Designing a minibinder for a C_GCAxxG_C_C family protein

How can a small helical protein grip a surface that mixes greasy side chains, exposed backbone and charges? This site, on a C_GCAxxG_C_C family protein from Bacillota, poses that problem. The target's Leu19, Val49, Phe113, Met119 and Ile123 offer nonpolar surface, its loops offer hydrogen-bonding groups, and its Asp15 and Glu112 carry negative charge.

The target sequence is MIKEAKERAESLYKDGDYLCSEAVFTVVNDYLGRPIPAEAVRLASGFPVGMGTAGCACGALSGGVMALGLKFGRTEPKAEMPDMFRVAKELHDEFKKKFRSACCRVLIKKFEFGSPDHMTQCIHITGQVAEMVMKKIIIAERQ

The starting binder, with 69 residues in two helices, is QSERIRELEPRLFMKSMSLFAMQNELEREAAAGNSSKAASLAAKLRSALEEYGSVREEYRELKREEANQ

Predicted structure:
Amino acid sequence: MIKEAKERAESLYKDGDYLCSEAVFTVVNDYLGRPIPAEAVRLASGFPVGMGTAGCACGALSGGVMALGLKFGRTEPKAEMPDMFRVAKELHDEFKKKFRSACCRVLIKKFEFGSPDHMTQCIHITGQVAEMVMKKIIIAERQ
Amino acid sequence: QSERIRELEPRLFMKSMSLFAMQNELEREAAAGNSSKAASLAAKLRSALEEYGSVREEYRELKREEANQ
């Protein structure tokens, strides 16, 4: 389950079907039985490359936070979200611990912008975020 | 010139991603023995590389000028 979601997110990016935020969102939405229509992936389309090449924050991380919302977010005005801020902060902090920064321009600094190495790094990051998000969702499902 | 760099980066990224994905698709289709699809993809890739080359070269020159400041 987790490994399959990670590999699928990586493949969606590698094959050009989706970019980082879109791929993470898509695999998580599919796992949850598509609680929202697949076309909602359009909401994630602005986050890649640090919000359309602005350079921060990482689109995989932003897409991961969106994907956590599918399980932990509220669906009604004023509803409580007892876990949403905790899981979002945990994802951010785990990301930063693993990669040392949440900013695209730092993560890819050693690569030429747009190079194959740039793409390969972002594919790896995308898979790692999909894995992190899936672990949090599966833990919550067991509780 | 910083404005030109910011204008080019979205275009350059999307062209770069399209080329990267096209190369991966070409490799996959060729490995699967789909010669007609692979030939079509190779032609599209050749065309896209010509267009990309001019955008990539302008970007590299602007980045060199930026580094000199």

All structures and binding outcomes here are computed, and none has been checked by experiment. Each trial makes changes to the binder and is compared with the reference, the best design up to that point.

Trial 1. Q: Is F13W+A21Y+R56Y bad news for predicted binding? A: Yes, very bad news. The binder can no longer be placed reliably, so its new contacts are unknown. In the reference, its Phe13 nestles among target Leu19, Val49, Phe113, His118 and Met119, Ala21 grazes the target, and Arg56 forms a salt bridge with target Glu112. Crowding and a lost charge are both plausible causes.

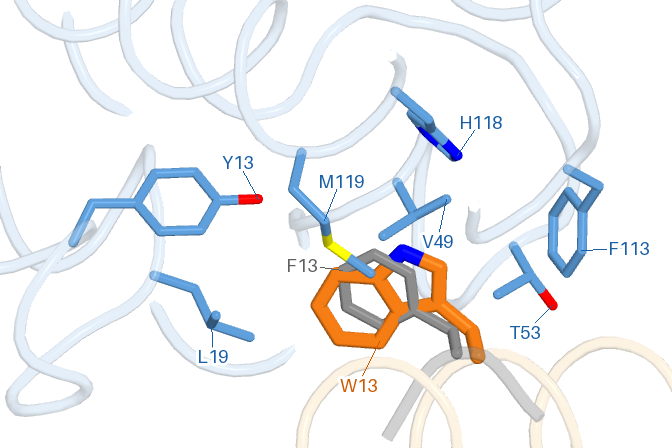
F13W beside target Tyr13, Leu19, Val49, Phe113 and Met119, with the old side chain gray, the new one orange and target residues blue. Only one of the repeated predictions is pictured each time, with dashes for its possible hydrogen bonds; some don't hold up in repeat predictions, and the text doesn't count them.

Trial 2. Q: Does S16N+A21Y damage modelled binding? A: It does, severely, and again no trustworthy complex emerges. The binder's Ser16 normally hydrogen bonds to the backbone of target Gly114, while Ala21 lies near target Lys14, Asp15 and Gly16. Both replacements are larger and may not fit so close to the target's backbone.

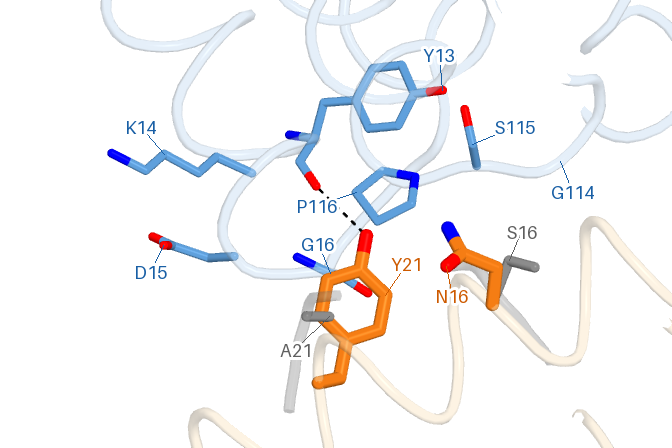
A21Y and S16N near target Lys14, Asp15, Gly16 and Gly114.

Trial 3. Q: Does M17H+S18T+S54T give better predicted affinity than the reference? A: Yes, better affinity. Like methionine, the binder's His17 rests against target Tyr13, Leu19 and Met119, but it also reaches Gly16 and hydrogen bonds to the backbone of that tyrosine. The binder's Met14 now meets target Leu19, and its Ala21 meets target Asp15. Positions 18 and 54 have no lasting contact before or after, making histidine the likeliest contributor, though it is not tested alone. All three changes are carried forward.

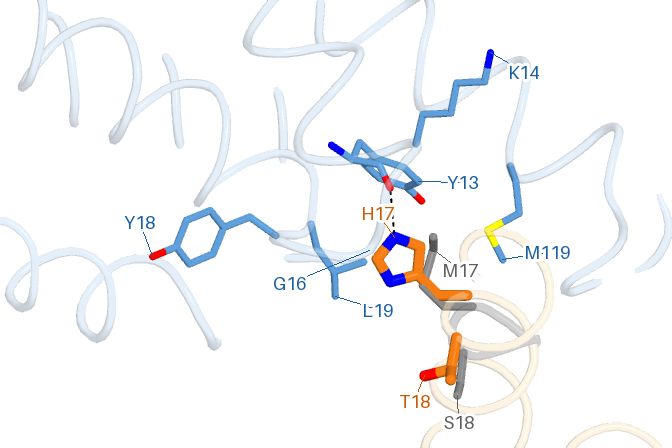
M17H and S18T, with target Tyr13, Gly16, Leu19 and Met119.

Trial 4. Q: Is the binder expected to bind better with A21V+N24S+R56Y? A: No, far worse. Its Val21 touches target Gly16 as well as Asp15, but Ser24 lacks asparagine's hydrogen bond to the backbone of target Lys14. Tyr56 hydrogen bonds to target Glu112, giving up arginine's salt bridge and its bond to the Phe113 backbone. The binder's Met14 also leaves target Leu19. The branched valine may be wedging the surfaces apart.

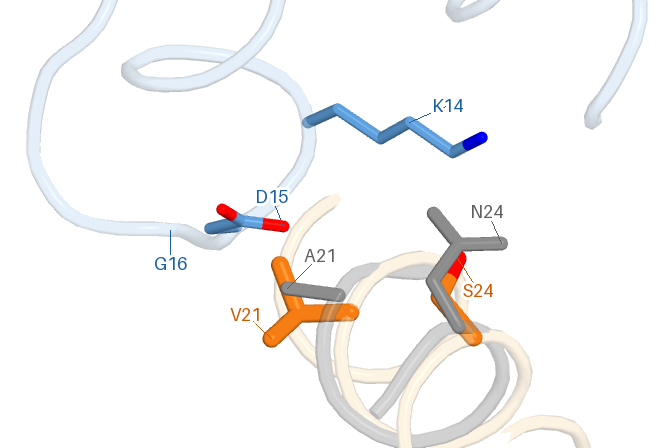
A21V and N24S beside target Lys14, Asp15 and Gly16.

Trial 5. Q: Does A21G+N24F+R56Q spell trouble for computed binding? A: Yes, binding is worse. The binder's Gly21 only skims the target, and Phe24 leans on target Lys14 and Asp15 without the old hydrogen bond. Neutral Gln56 scarcely reaches target Glu112. The binder's Tyr52 gains a bond to the target's Gly114 backbone, which apparently cannot offset the lost polar contacts.

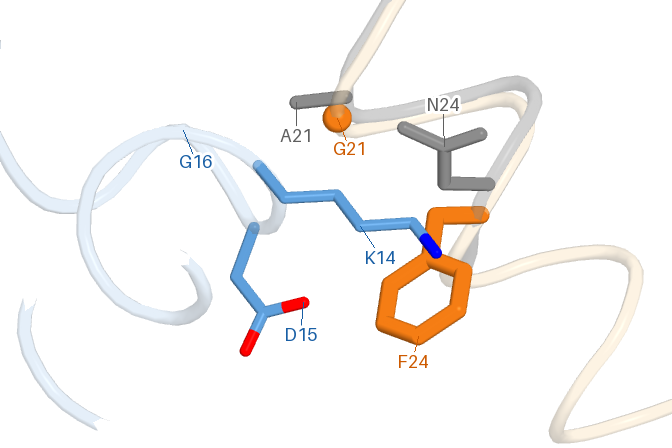
A21G and N24F beside target Lys14, Asp15 and Gly16.

Trial 6. Q: Is predicted binding harmed by P10F+S16A+H17M? A: It is, badly. The binder's Phe10 hardly reaches target Thr53, where proline sat. Ala16 and Met17 keep nonpolar contacts but cannot make the side-chain hydrogen bonds to the backbone of target Gly114 and Tyr13, respectively. The binder's Met14 and Phe20 lose target Leu19 and Lys14, although its Tyr52 gains the Gly114 bond. Covering backbone groups without pairing them may be costly.

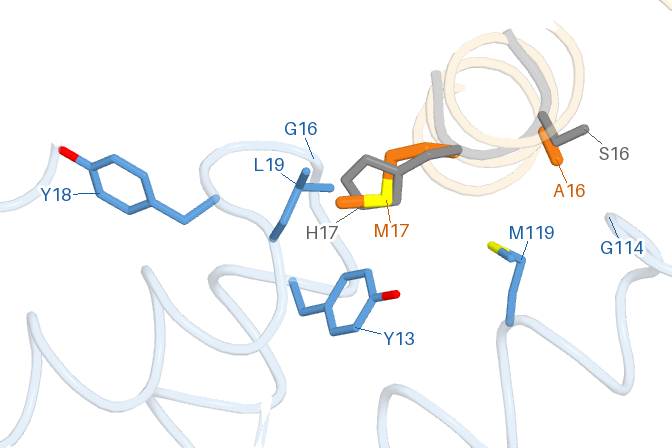
H17M and S16A, with target Tyr13, Leu19, Gly114 and Met119.

Trial 7. Q: Does E9D+R28K+R56Y beat the reference in modelled affinity? A: No, affinity is poorer. The binder's shorter Asp9 keeps target Thr53 but loses Phe113, and its Leu12 slips off that ring too. Lys28 fails to maintain arginine's salt bridge with target Asp15, and Tyr56 offers target Glu112 only a hydrogen bond. Reach seems to matter alongside charge.

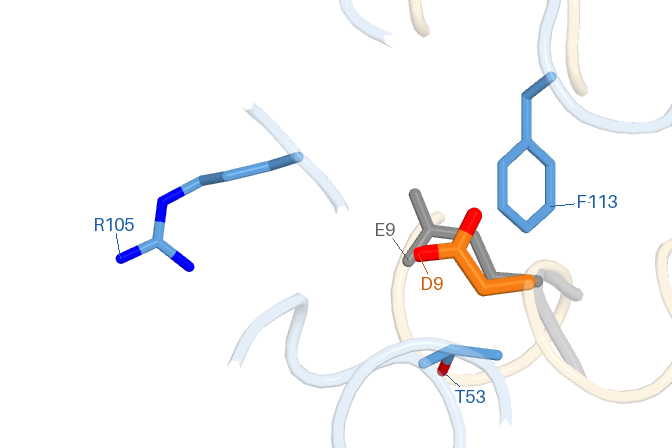
E9D with target Thr53, Arg105 and Phe113.

Trial 8. Q: Does H17L+F20H+R60M make the binder bind better in the prediction? A: No, much worse, with no dependable bound arrangement. Leucine cannot supply the hydrogen bond of the binder's His17, and methionine cannot replace the salt bridge from its Arg60 to target Glu112. His20 brings polarity where phenylalanine covered target Pro116, Met119 and Ile123. Any of these could contribute.

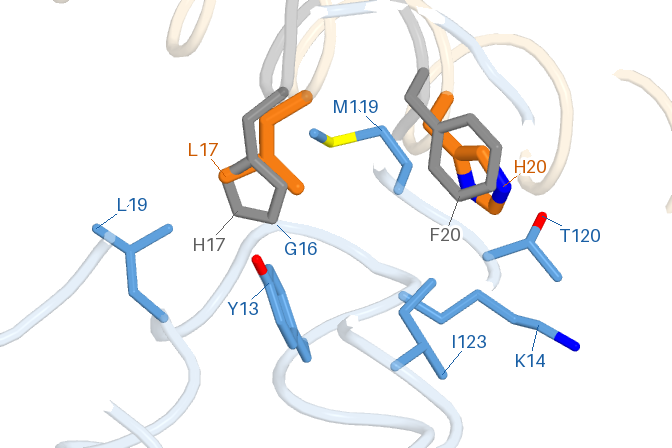
H17L and F20H near target Tyr13, Leu19, Met119 and Ile123.

Trial 9. Q: Is L12V+F20Y bad news for expected binding? A: No, it is neither good nor bad. The binder's Val12 still touches target Phe113, and Tyr20 covers the same target Lys14, Pro116, Met119 and Ile123 as phenylalanine. The added hydroxyl finds no hydrogen-bond partner on the target. Neither change is kept.

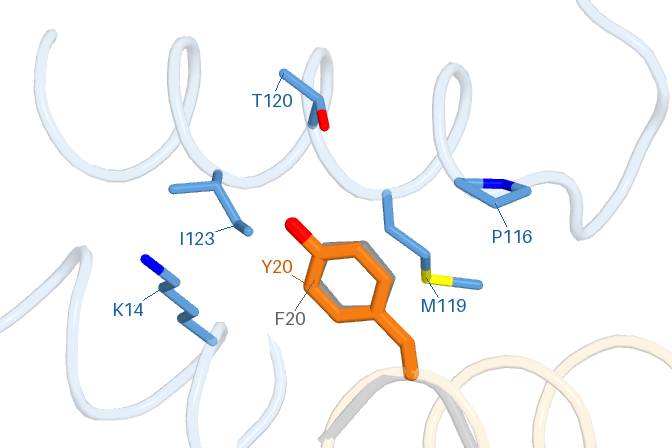
F20Y against target Lys14, Pro116, Met119 and Ile123.

Trial 10. Q: Does E9R+H17M+Q23K damage computed binding? A: It does, greatly. The binder's Arg9 keeps its neighbors and adds a hydrogen bond to the target's Thr53 backbone, its Tyr52 bonds to target Gly114, and position 23 stays out of contact. However, Met17 loses the bond to the target's Tyr13 backbone, and the binder's Met14 loses target Leu19. The echo of trial 6 supports histidine at 17, though Arg9 may also be repelled by nearby target Arg105.

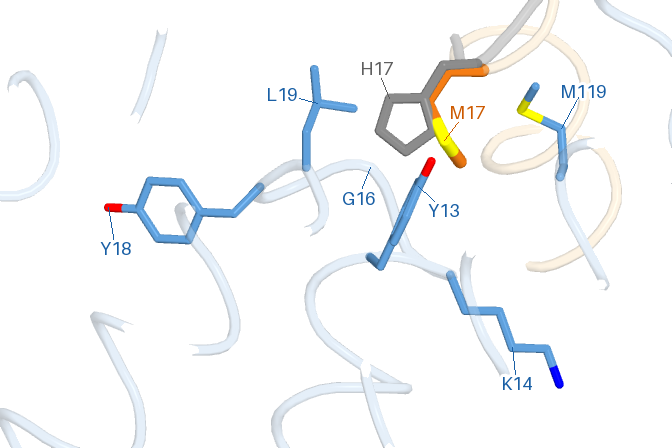
H17M with target Tyr13, Gly16, Leu19 and Met119.

Trial 11. Q: Does F13Y+F20M offer better predicted affinity than the reference? A: Yes, better affinity. The binder's Tyr13 keeps phenylalanine's nonpolar neighbors and adds a hydrogen bond to the target's own Tyr13. Flexible Met20 trades target Pro116 for that same tyrosine, retaining Lys14, Met119 and Ile123. The binder's His17 and Tyr52 gain bonds to the backbone of target Tyr18 and Gly114, respectively, and its Ser16 reaches target Met119. Adding polar partners while preserving packing probably explains the gain. Both changes are carried forward and share the credit.

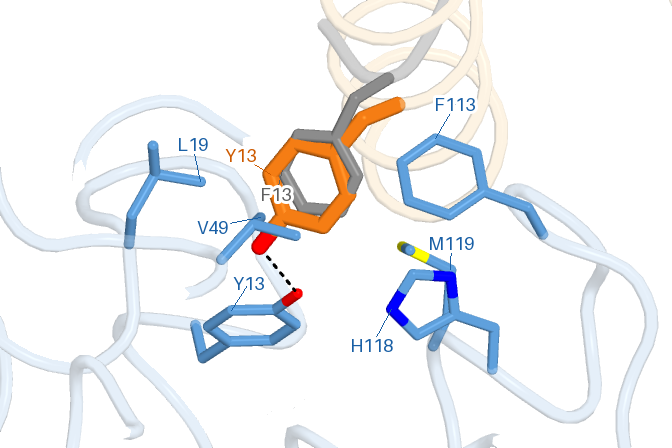
F13Y among target Tyr13, Leu19, Val49, Phe113, His118 and Met119.

Trial 12. Q: Is modelled binding better with S16E+A21L+R60K? A: No, far worse, and the binder's placement becomes uncertain. Glutamate adds bulk and charge where the binder's Ser16 bonded to target Gly114, and leucine needs more room than Ala21 beside target Asp15. Lys60 keeps the charge that paired with target Glu112, so crowding at 16 or 21 seems likelier, as in trial 2.

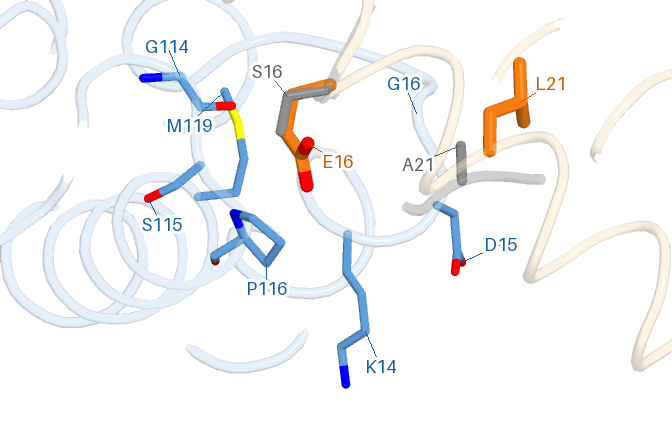
S16E and A21L near target Asp15, Gly16, Gly114 and Met119.

Trial 13. Q: Is L12F+Y59I unwelcome for predicted binding? A: No, it makes little difference. The binder's Phe12 extends from target Phe113 to Gly114, while Ile59 loses tyrosine's contact with Phe113. The reference's salt bridges from binder Glu9 to target Arg105 and binder Arg56 to target Glu112 disappear, as does contact between binder His17 and target Met119. The contacts do not explain why this costs so little. Neither change is kept.

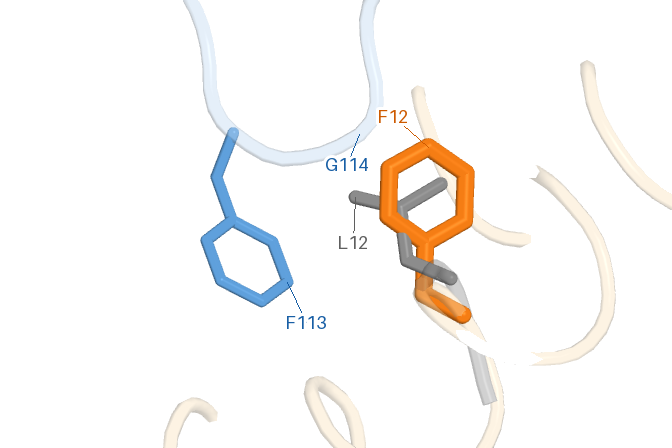
L12F beside target Phe113 and Gly114.

Trial 14. Q: Does Y13M+M20W+R56Y hurt computed binding? A: It does, heavily, leaving no credible model of the complex. Methionine removes the ring and hydroxyl of the binder's Tyr13, tryptophan may overfill the space by target Met119 and Ile123, and Tyr56 cannot form a salt bridge with target Glu112. R56Y keeps appearing in weaker designs, but never alone.

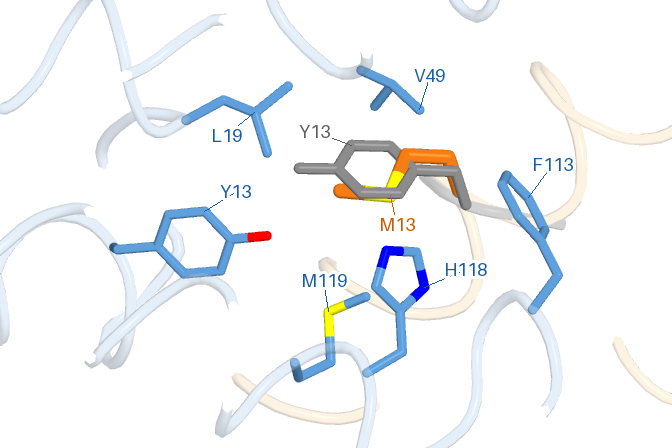
Y13M among target Tyr13, Leu19, Val49, Phe113, His118 and Met119.

Trial 15. Q: Does A21G+N24S+K44R raise predicted affinity above the reference? A: Yes, affinity is better. The binder's Gly21 eases away from target Asp15, and Ser24 hydrogen bonds to that aspartate, replacing asparagine's bond to the target's Lys14 backbone. Position 44 remains out of contact. Glycine may make room for serine to reach its partner, since Ser24 makes no such bond alongside Val21 in trial 4. Both G21 and S24 appear earlier in weaker designs, so context evidently matters. All three changes are carried forward.

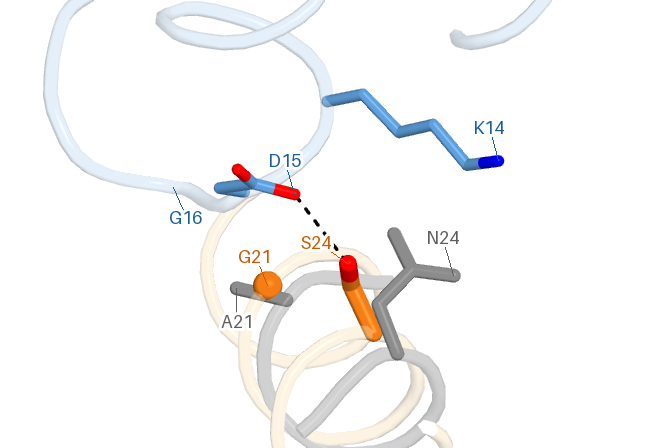
N24S and A21G beside target Lys14, Asp15 and Gly16.

Trial 16. Q: Should R11I+E61R give better binding in the model? A: No, about the same. Neither binder position holds a steady contact with the target before or after, which probably explains why altering their charges matters little. The reference stands.

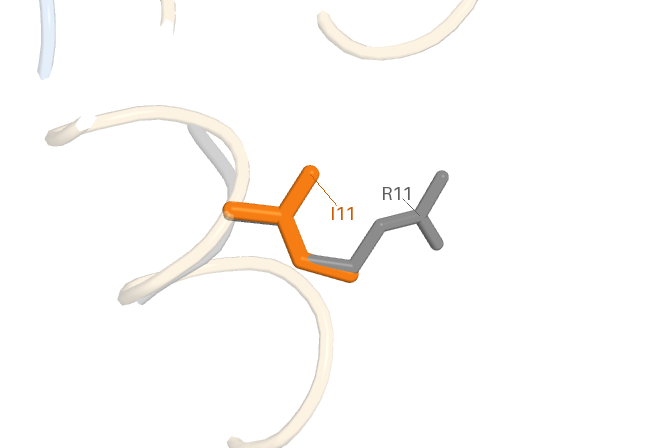
R11I, with no target residue near enough to draw.

Trial 17. Q: Is L41V+E50R bad news for expected binding? A: No, neither good nor bad. Both positions lie in the binder's second helix, and neither the old nor the new side chains engage the target. The reference stands.

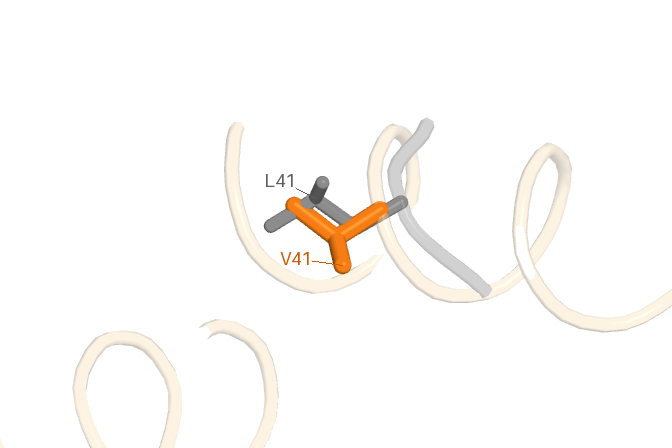
L41V, with no target residue close enough to show.

The best design is that of trial 15, carrying F13Y+M17H+S18T+F20M+A21G+N24S+K44R+S54T. It is predicted to bind far better than the start, with a confidently modelled interface.

Its sequence is QSERIRELEPRLYMKSHTLMGMQSELEREAAAGNSSKAASLAARLRSALEEYGTVREEYRELKREEANQ

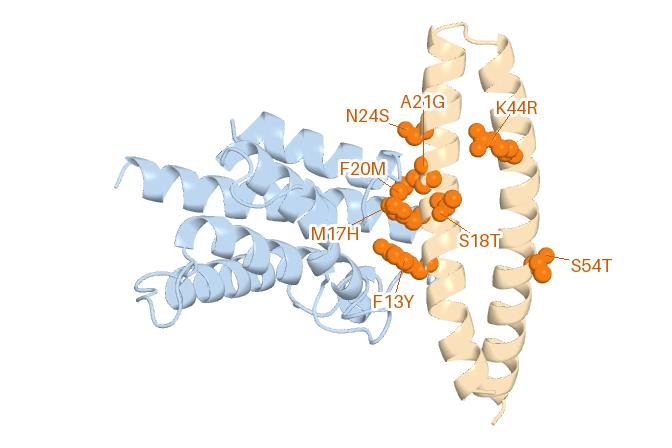
The final complex, with the target pale blue, the binder pale orange and side chains that differ from the start as orange spheres.

What does this target want from a binder? The predictions favor a first helix that combines nonpolar packing with well-placed hydrogen bonds. At binder position 13 they favor tyrosine, which sits among target Leu19, Val49, Phe113, His118 and Met119 while bonding to target Tyr13. Serine at 16 and histidine at 17 pair with exposed target backbone. Position 20 suits methionine, phenylalanine or tyrosine over target Met119 and Ile123, and glycine at 21 with serine at 24 suits target Asp15.

Around that core, the favored design keeps its Arg28 facing target Asp15, its Arg56 and Arg60 facing target Glu112, and its Glu9 facing target Arg105, although trial 13 suggests that some salt bridges can be spared. Position 12 accepts several nonpolar side chains. The predictions argue against bulk at 16 and 21, nonpolar residues at 17, tryptophan at 13 or 20, and neutral residues at 56. Each warning rests on changes made in combination, so it is an inference rather than an isolated effect.